The target is a thioredoxin from Jeotgalibacillus, one of a family of small proteins that reduce disulfide bonds.

Target sequence: MVQITANQFYDQMKLMDQPVVLKFSADWCSGCRQIAPVAEAVSEEYSDSVKFYEVNVDQEPELAEQFGVMSLPTFIAFKDGEETGREVAPSASEDTLKAFIKNFTK

Starting antibody Fv: VH: EVQLVQSGPELKKPGASVKVSCKASGYTFTNHFMNWVRQAPGQGLEWMGWIDVSRDKPTYADDFKGRFVFSLDTSVSTAYLQISSLKAEDTAVYYCERGLRLKNWGQGTLVTVSS VL: DIQVTQSPSSLSASVGDRVTITCITSTDREAGGNWYQQKPGKVPKLLISGTSRLRPGVPSRFSGSGSGTDFTLTISSLQPEDVATYYCLQAYNGLDTFGQGTKVEIK

Folding the sequences together gives this model.
Amino acid sequence: MVQITANQFYDQMKLMDQPVVLKFSADWCSGCRQIAPVAEAVSEEYSDSVKFYEVNVDQEPELAEQFGVMSLPTFIAFKDGEETGREVAPSASEDTLKAFIKNFTK
Amino acid sequence: EVQLVQSGPELKKPGASVKVSCKASGYTFTNHFMNWVRQAPGQGLEWMGWIDVSRDKPTYADDFKGRFVFSLDTSVSTAYLQISSLKAEDTAVYYCERGLRLKNWGQGTLVTVSS
Amino acid sequence: DIQVTQSPSSLSASVGDRVTITCITSTDREAGGNWYQQKPGKVPKLLISGTSRLRPGVPSRFSGSGSGTDFTLTISSLQPEDVATYYCLQAYNGLDTFGQGTKVEIK
């Protein structure tokens, strides 16, 4: 999953391409490590229809602050430049992440 | 319906200041960015920068760092462009446009600077 | 500090002609570029987003393509109402840059 800076995120939103999912994480986050393999597998399955990026909150604190990210991992979906939904600290389950994608990127 | 309604045309002398307003409606103003774009007579579009409305944080393109200031009054859903120490070359139409999509444009404000 | 070079700066063509406008950027971008139409005395209108995504209500004779640093807008059969100036937009590192524009006229 490609790491993204705040400016790279804004560039993506300005071009109004595919739906975007941001995964907010940090190296010290154990829940992030637990979900990482599942999130990677799901992101590859949907890569043709959804762009997936990872935001390291220690490297991009302003982006985490902008979206009010208070817990990790947090997934936020965007369509047409607007937030459509988020999952805060979801279980490490493909079914949970797939449901999130289906609900918020259609 | 998203609408951006800009203030009327301005005629100014060199050295003066001008403040262009852009009143937004039809969306949640604080959840978006506001862009400013300049077009001098007979010339192309120039992106001046944008302001993050939620954080009141402007970003300026290099050519617009200095005399150009973006500001907000969120109580009336309005963005402002202020230009100080006006020069003749500041004569242009100034557009506001909503957010990251660049598809919702204000009608433009003509600022004319002449002696 | 992205530079965007749009060509040609102007063109004159007959109704029914195929028209091609090109933008070349100084840096490689993964996301595609947007294309805008500005008719005389009007505000700009977004035609194409994300390199090739045709916006709702835009005639199908308009198409976009490209990759890397090269992006193209094509009008497959020029119509009288297509007289306008066309701009590409590229975004890099939180900064936007318009191409200088291409003025399209009818012979």
């Amino acid at each position: 999953m490609v790491q993204i800076t705040a400016n790279q995120f804004y560039d993506q939103m300005k071009l109004m391409d595919q739906p975007v999912v941001l995964k907010f994480s940090a190296d010290w986050c154990s829940g992030c490590r637990q979900i990482a393999p599942v999130a990677e597998a799901v992101s590859e399955e949907y890569s043709d229809s959804v762009k997936f990026y990872e935001v390291n909150v220690d490297q991009e604190p302003e982006l985490a602050e902008q979206f009010g990210v208070m817990s990790l991992p947090t997934f936020i979906a965007f369509k047409d430049g607007e937030e459509t939904g988020r999952e805060v600290a979801p279980s490490a389950s493909e079914d949970t992440l797939k449901a999130f994608i289906k609900n918020f990127t259609k | 319906e998203v609408q951006l309604v800009q203030s009327g045309p301005e005629l100014k002398k060199p050295g003066a200041s001008v403040k262009v307003s852009c009143k937004a409606s039809g969306y949640t103003f604080t959840n978006h960015f506001m862009n400013w774009v300049r077009q001098a007579p007979g010339q192309g579009l120039e992106w001046m920068g944008w302001i993050d409305v939620s954080r009141d944080k402007p970003t300026y393109a290099d050519d617009f760092k200095g005399r150009f200031v973006f500001s907000l009054d969120t109580s009336v859903s309005t963005a402002y462009l202020q230009i100080s120490s006006l020069k003749a070359e500041d004569t242009a139409v100034y557009y506001c446009e909503r957010g990251l999509r660049l598809k919702n444009w204000g009608q433009g404000t003509l600022v004319t600077v002449s002696s | 500090d992205i530079q965007v070079t749009q060509s040609p700066s102007s063109l004159s063509a007959s109704v029914g002609d195929r028209v091609t406008i090109t933008c070349i950027t100084s840096t490689d971008r993964e996301a595609g570029g947007n294309w805008y139409q500005q008719k005389p005395g009007k505000v700009p209108k977004l035609l194409i987003s994300g390199t090739s995504r045709l916006r709702p209500g835009v005639p199908s004779r308009f198409s976009g393509s490209g990759s890397g640093t090269d992006f193209t807008l094509t009008i497959s059969s020029l119509q009288p109402e297509d007289v306008a100036t066309y701009y590409c937009l590229q975004a890099y590192n939180g900064l936007d840059t318009f191409g200088q524009g291409t003025k399209v006229e009818i012979k």

The site on the target spans helical residues from N7 to L15 and from E62 to F67, loop residues M16, D17, D80 and G81, and strand residue E82. Binder residues are labelled heavy or light, unlabelled residues are the target's, and numbering is sequential along each chain. All structures and effects on binding described here are computed predictions, with no laboratory measurement behind them. Each mutant is built on and compared with the incumbent, the best design so far.

## Mutant 1

Q: What does heavy N31K do to the starting design?

A: It brings a predicted gain and is kept. Neither asparagine nor lysine at this CDR-H1 position touches the target steadily, so the contacts do not explain why.

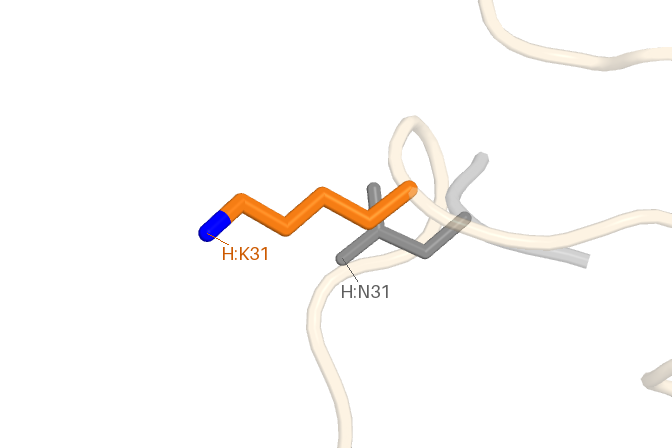
Heavy N31K, with the old side chain gray and the new orange; target residues, blue in close-ups, are too distant to appear here. In every panel, a dashed line is a polar contact in that particular model; only those that persist from model to model count as bonds in the text.

## Mutant 2

Q: How do heavy L100F and light D96T fare together?

A: The mutant scores far above the incumbent and replaces it. In CDR-H3, phenylalanine keeps leucine's packing against M13 and K14 and also reaches Y10, plausibly filling a hydrophobic patch better. In CDR-L3, threonine trades aspartate's packing and salt bridge with K14 for a hydrogen bond. Neither edit can be credited alone.

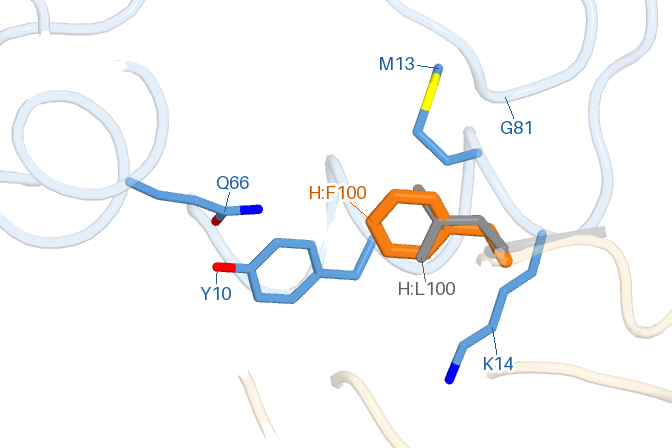
Heavy L100F beside target Y10, M13 and K14.

## Mutant 3

Q: What follows from light G50Y?

A: A large predicted loss follows. This CDR-L2 glycine forms a backbone-to-backbone hydrogen bond with L15. Tyrosine instead lies against L15, M16 and D17 and bonds to the M16 backbone. The pose shifts, and heavy R101 loses its salt bridge to D17, suggesting that the ring is too bulky for so close an approach.

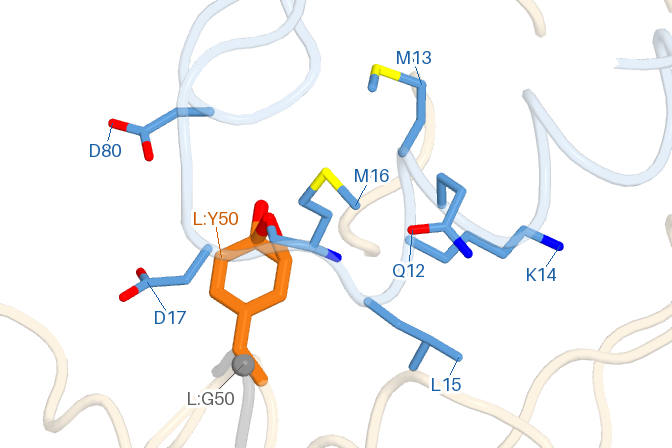
Light G50Y with target L15, M16 and D17.

## Mutant 4

Q: How does heavy F100M compare?

A: It is predicted to be tolerated, but the incumbent stays. Methionine retains packing with Y10 and M13, though not K14, so a flexible hydrophobic chain apparently serves too. Among other adjustments, heavy R101 leaves M13 and K14 and gains a salt bridge to E82.

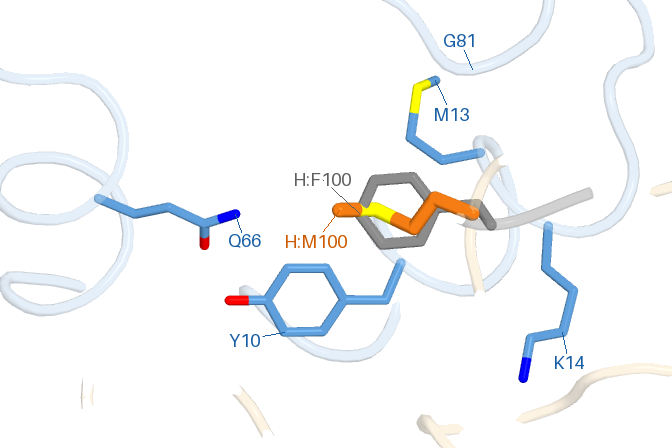
Heavy F100M near target Y10, M13 and K14.

## Mutant 5

Q: What happens with light S49I and light L95V?

A: The pair scores level with the incumbent and is not kept. The framework serine's hydrogen bond to D17 gives way to isoleucine's faint contact with L15 and D17, while light position 95 only grazes D11 and K14 either way. Heavy R101 loses its D17 salt bridge, and heavy H32 gains packing against E82. These D17 bonds seem dispensable.

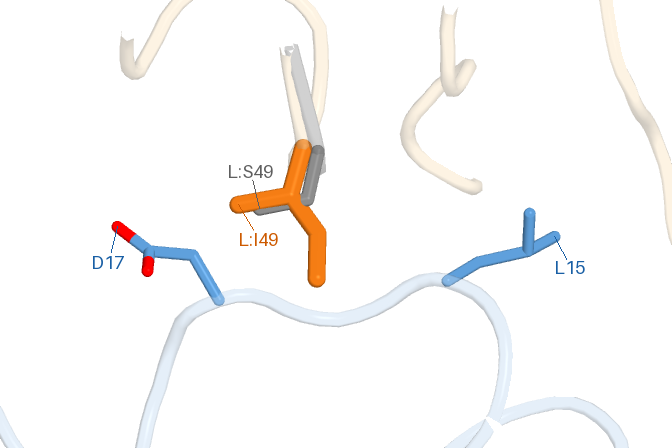
Light S49I beside target L15 and D17.

## Mutant 6

Q: What is the effect of light R55Y with light A91D?

A: The pair is predicted to be severely damaging, and the binder cannot be placed reliably. In the incumbent, light R55 forms salt bridges with D17 and D80, and light A91 nestles against D11, K14 and L15. Removing the positive charge or putting an acid beside D11 could each be responsible.

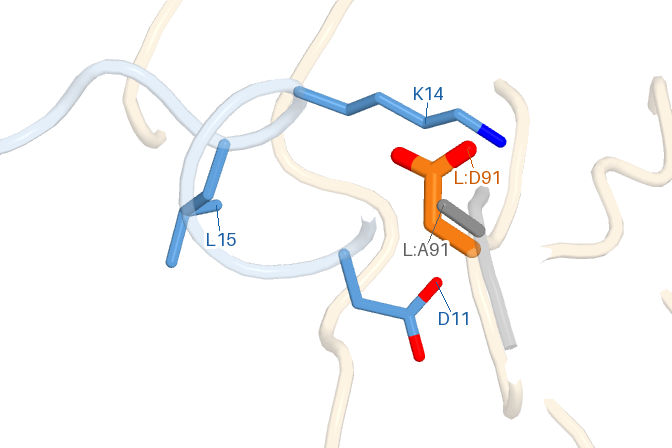
Light A91D with target D11, K14 and L15.

## Mutant 7

Q: Where do light A91E and light T96A leave the design?

A: It is far inferior by the score, with no dependable pose. Glutamate may crowd alanine's place against D11, K14 and L15 and repel D11, while light A96 lacks the hydroxyl that bonds to K14. The effects cannot be separated here.

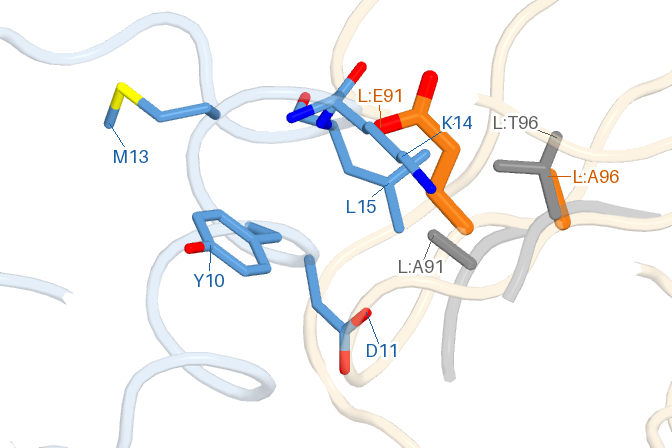
Light A91E and T96A, overlaid on the incumbent's pose, near target D11, K14 and L15.

## Mutant 8

Q: How does heavy H32Y combine with heavy F100M?

A: There is no clear predicted change, so the incumbent stands. Tyrosine hydrogen-bonds to E82, which histidine only brushes. Methionine rests against Y10 and M13 and makes a backbone hydrogen bond with K14. Heavy R101 gains an E82 salt bridge, but heavy F33 and heavy R55 lose packing with Q66 and E65 respectively, perhaps offsetting the additions.

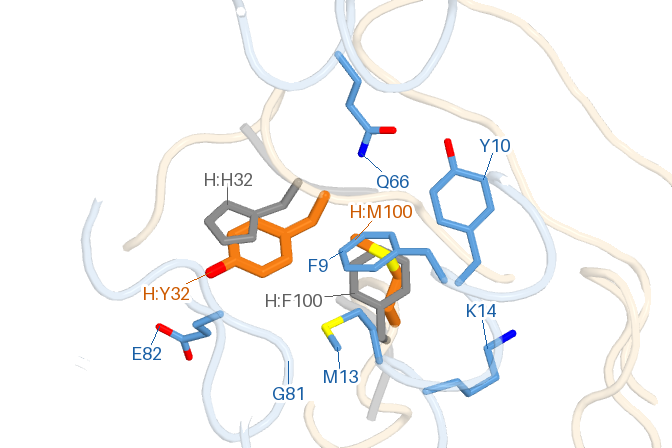
Heavy H32Y and F100M with target Y10, M13, K14 and E82.

## Mutant 9

Q: What does light T96V do alone?

A: It scores far below the incumbent, and the pose becomes uncertain. Valine is about threonine's size but has a methyl in place of the hydroxyl that bonds to K14. Since the original aspartate also engages K14, the likely requirement is a polar partner for that lysine.

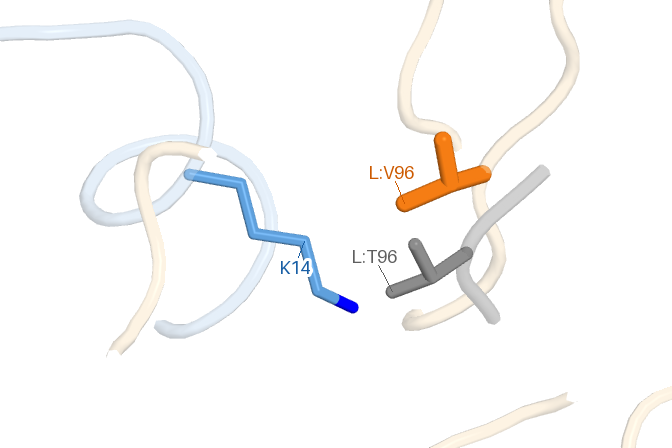
Light T96V beside target K14.

## Mutant 10

Q: What comes of heavy F100M with heavy R101K?

A: The pair is predicted to be tolerated, without displacing the incumbent. Methionine now contacts F9 and M13. Lysine loses arginine's packing against K14 but preserves its hydrogen bonds to the M13 and M16 backbones, its D17 salt bridge and its D80 contact, which may explain the even result.

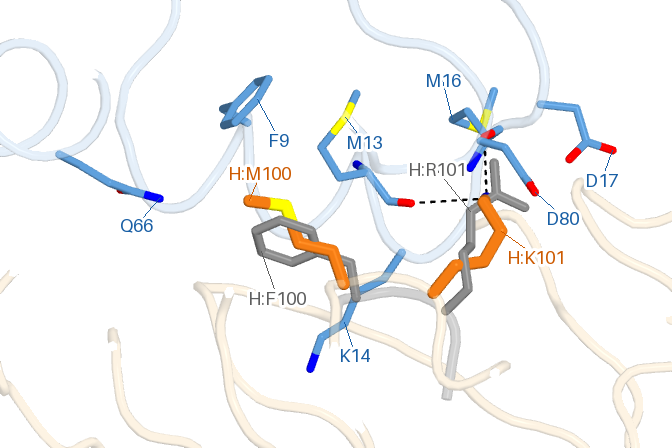
Heavy F100M and R101K among target F9, M13, M16, D17 and D80.

## Mutant 11

Q: How do heavy R55E and light N93S perform?

A: They produce a large predicted loss and no trustworthy pose. Heavy R55 in CDR-H2 forms salt bridges with E62 and E65, which would probably repel glutamate. Light N93 hydrogen-bonds to N7, and through its backbone to N7 and D11, so shortening it may also contribute.

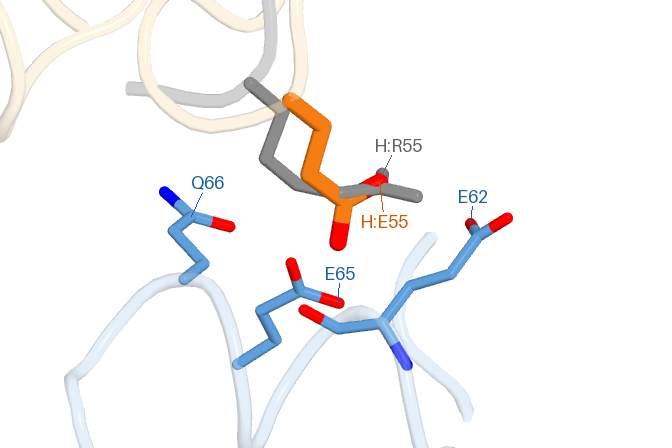
Heavy R55E near target E62, E65 and Q66.

## Mutant 12

Q: What is the outcome of heavy F100R?

A: It is predicted to be strongly damaging. Arginine contacts M13 and F67 but gives up phenylalanine's packing with Y10 and K14, and heavy F33, R55 and R101 all lose contacts. Given that methionine is tolerated, the likely trouble is a charge in a hydrophobic patch.

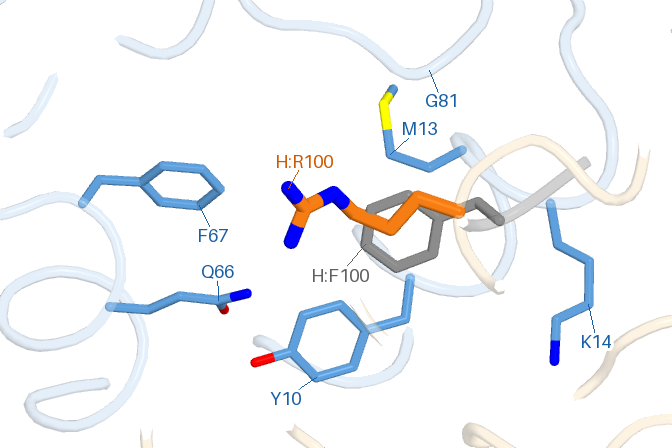
Heavy F100R with target Y10, M13, K14 and F67.

## Mutant 13

Q: What results from heavy R55Y and light T96Y?

A: The mutant scores far below the incumbent, and its placement is unclear. Heavy Y55 cannot form arginine's salt bridges to E62 and E65. Light Y96 has a hydroxyl, but its ring may be too large to present it to K14 as threonine does. Either edit could account for the loss.

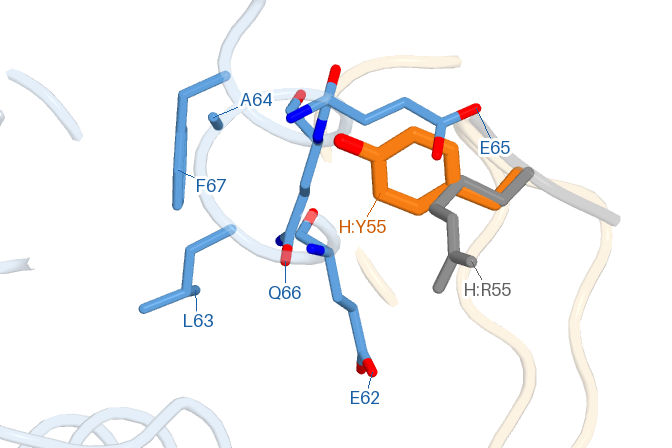
Heavy R55Y, overlaid on the incumbent's pose, near target E62, E65 and Q66.

## Mutant 14

Q: How does heavy F100R fare alongside light L89T?

A: The pair is far inferior by the score, with no reliable pose. Light L89 only skims L15, whereas heavy F100 sits against Y10, M13 and K14. Heavy F100R causes a large predicted loss alone, so it probably suffices here.

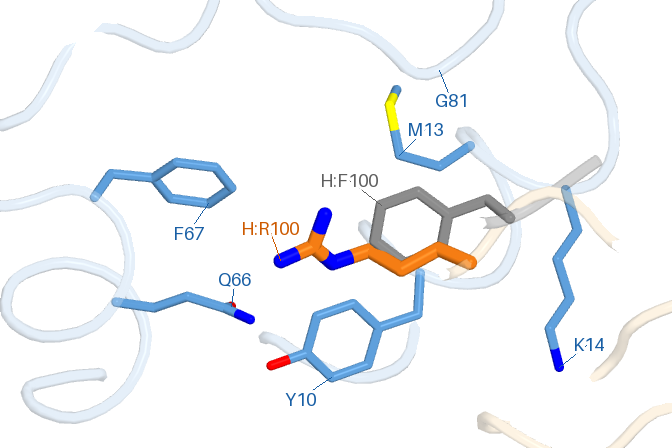
Heavy F100R among target Y10, M13, K14 and F67.

## Mutant 15

Q: What do heavy D52S and heavy R101I change?

A: Together they are predicted to be advantageous, and the mutant becomes the incumbent. Serine hydrogen-bonds to Q66, which aspartate hardly reaches, and heavy S54 and R55 also gain bonds to Q66. Isoleucine merely brushes M13, K14 and M16, giving up arginine's backbone bonds and D17 salt bridge. Light R53 also loses a D17 salt bridge, and light N93 a backbone bond to N7. The Q66 network may outweigh these losses, though neither edit is tested alone.

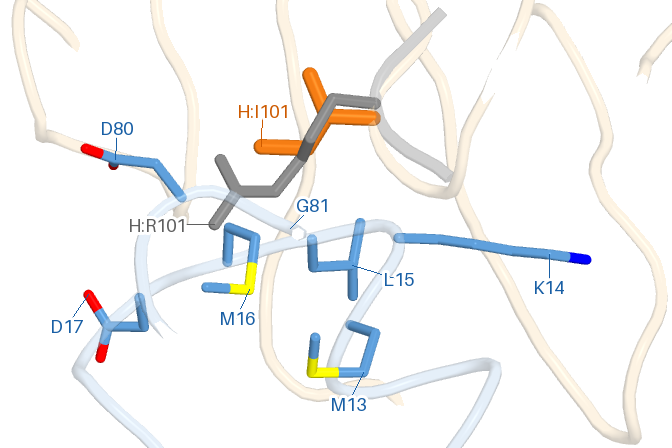
Heavy R101I near target M13, K14, M16 and D17.

## Mutant 16

Q: How do light L89T and light L95Q compare?

A: They score about the same as the incumbent and are not kept. Threonine loses leucine's slight contact with L15, and glutamine grazes D11 and K14 much as before. Light N34 and A91 also stop packing against L15, with no evident net cost.

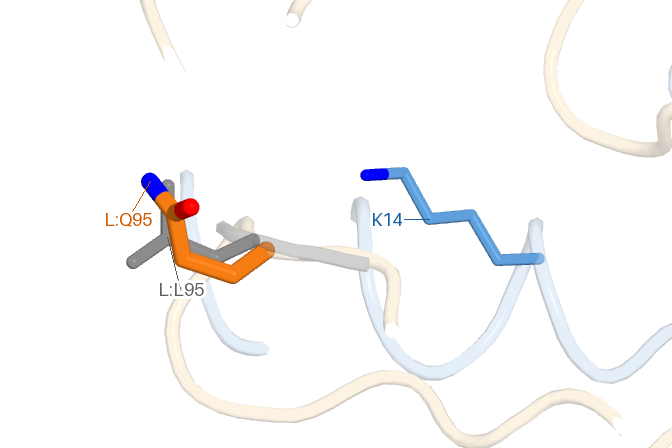
Light L95Q beside target K14.

## What the target wants

The best design is mutant 15, which scores far above the start and has a confidently predicted interface. It carries heavy N31K, D52S, L100F and R101I, plus light D96T.

Final sequence: VH: EVQLVQSGPELKKPGASVKVSCKASGYTFTKHFMNWVRQAPGQGLEWMGWISVSRDKPTYADDFKGRFVFSLDTSVSTAYLQISSLKAEDTAVYYCERGFILKNWGQGTLVTVSS VL: DIQVTQSPSSLSASVGDRVTITCITSTDREAGGNWYQQKPGKVPKLLISGTSRLRPGVPSRFSGSGSGTDFTLTISSLQPEDVATYYCLQAYNGLTTFGQGTKVEIK

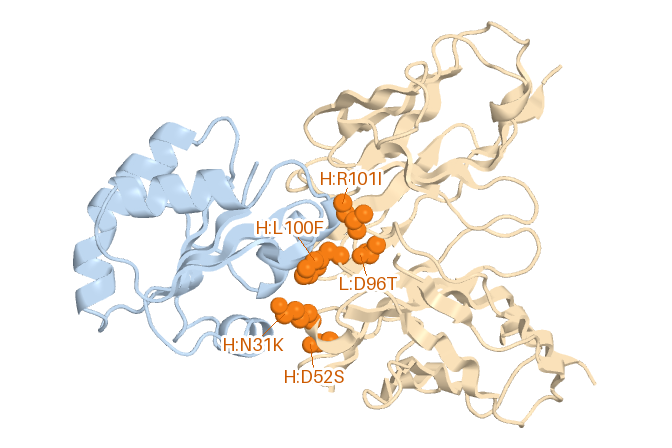
The final complex, with the target pale blue, the binder pale orange and side chains that differ from the start as orange spheres.

The predictions favor a sizeable hydrophobic side chain, phenylalanine or methionine, at heavy 100 against Y10 and M13. They also favor a small polar partner for K14 at light 96, and glycine at light 50 against the L15 backbone. Single edits support each of these preferences.

Paired edits suggest, less firmly, serine at heavy 52 for Q66, a small uncharged residue at light 91, and arginines at heavy 55 and light 55 facing E62 and D80 respectively. Heavy 101 need not be charged, and the preference for heavy K31 remains unexplained. Heavy F33 and W50 against Y10, and the salt bridges of heavy R98 to E82 and light R53 to D80, persist but are untested.

The predictions disfavor arginine in the hydrophobic patch, bulk at light 50, a nonpolar residue at light 96 and, probably, acids facing D11 or E62.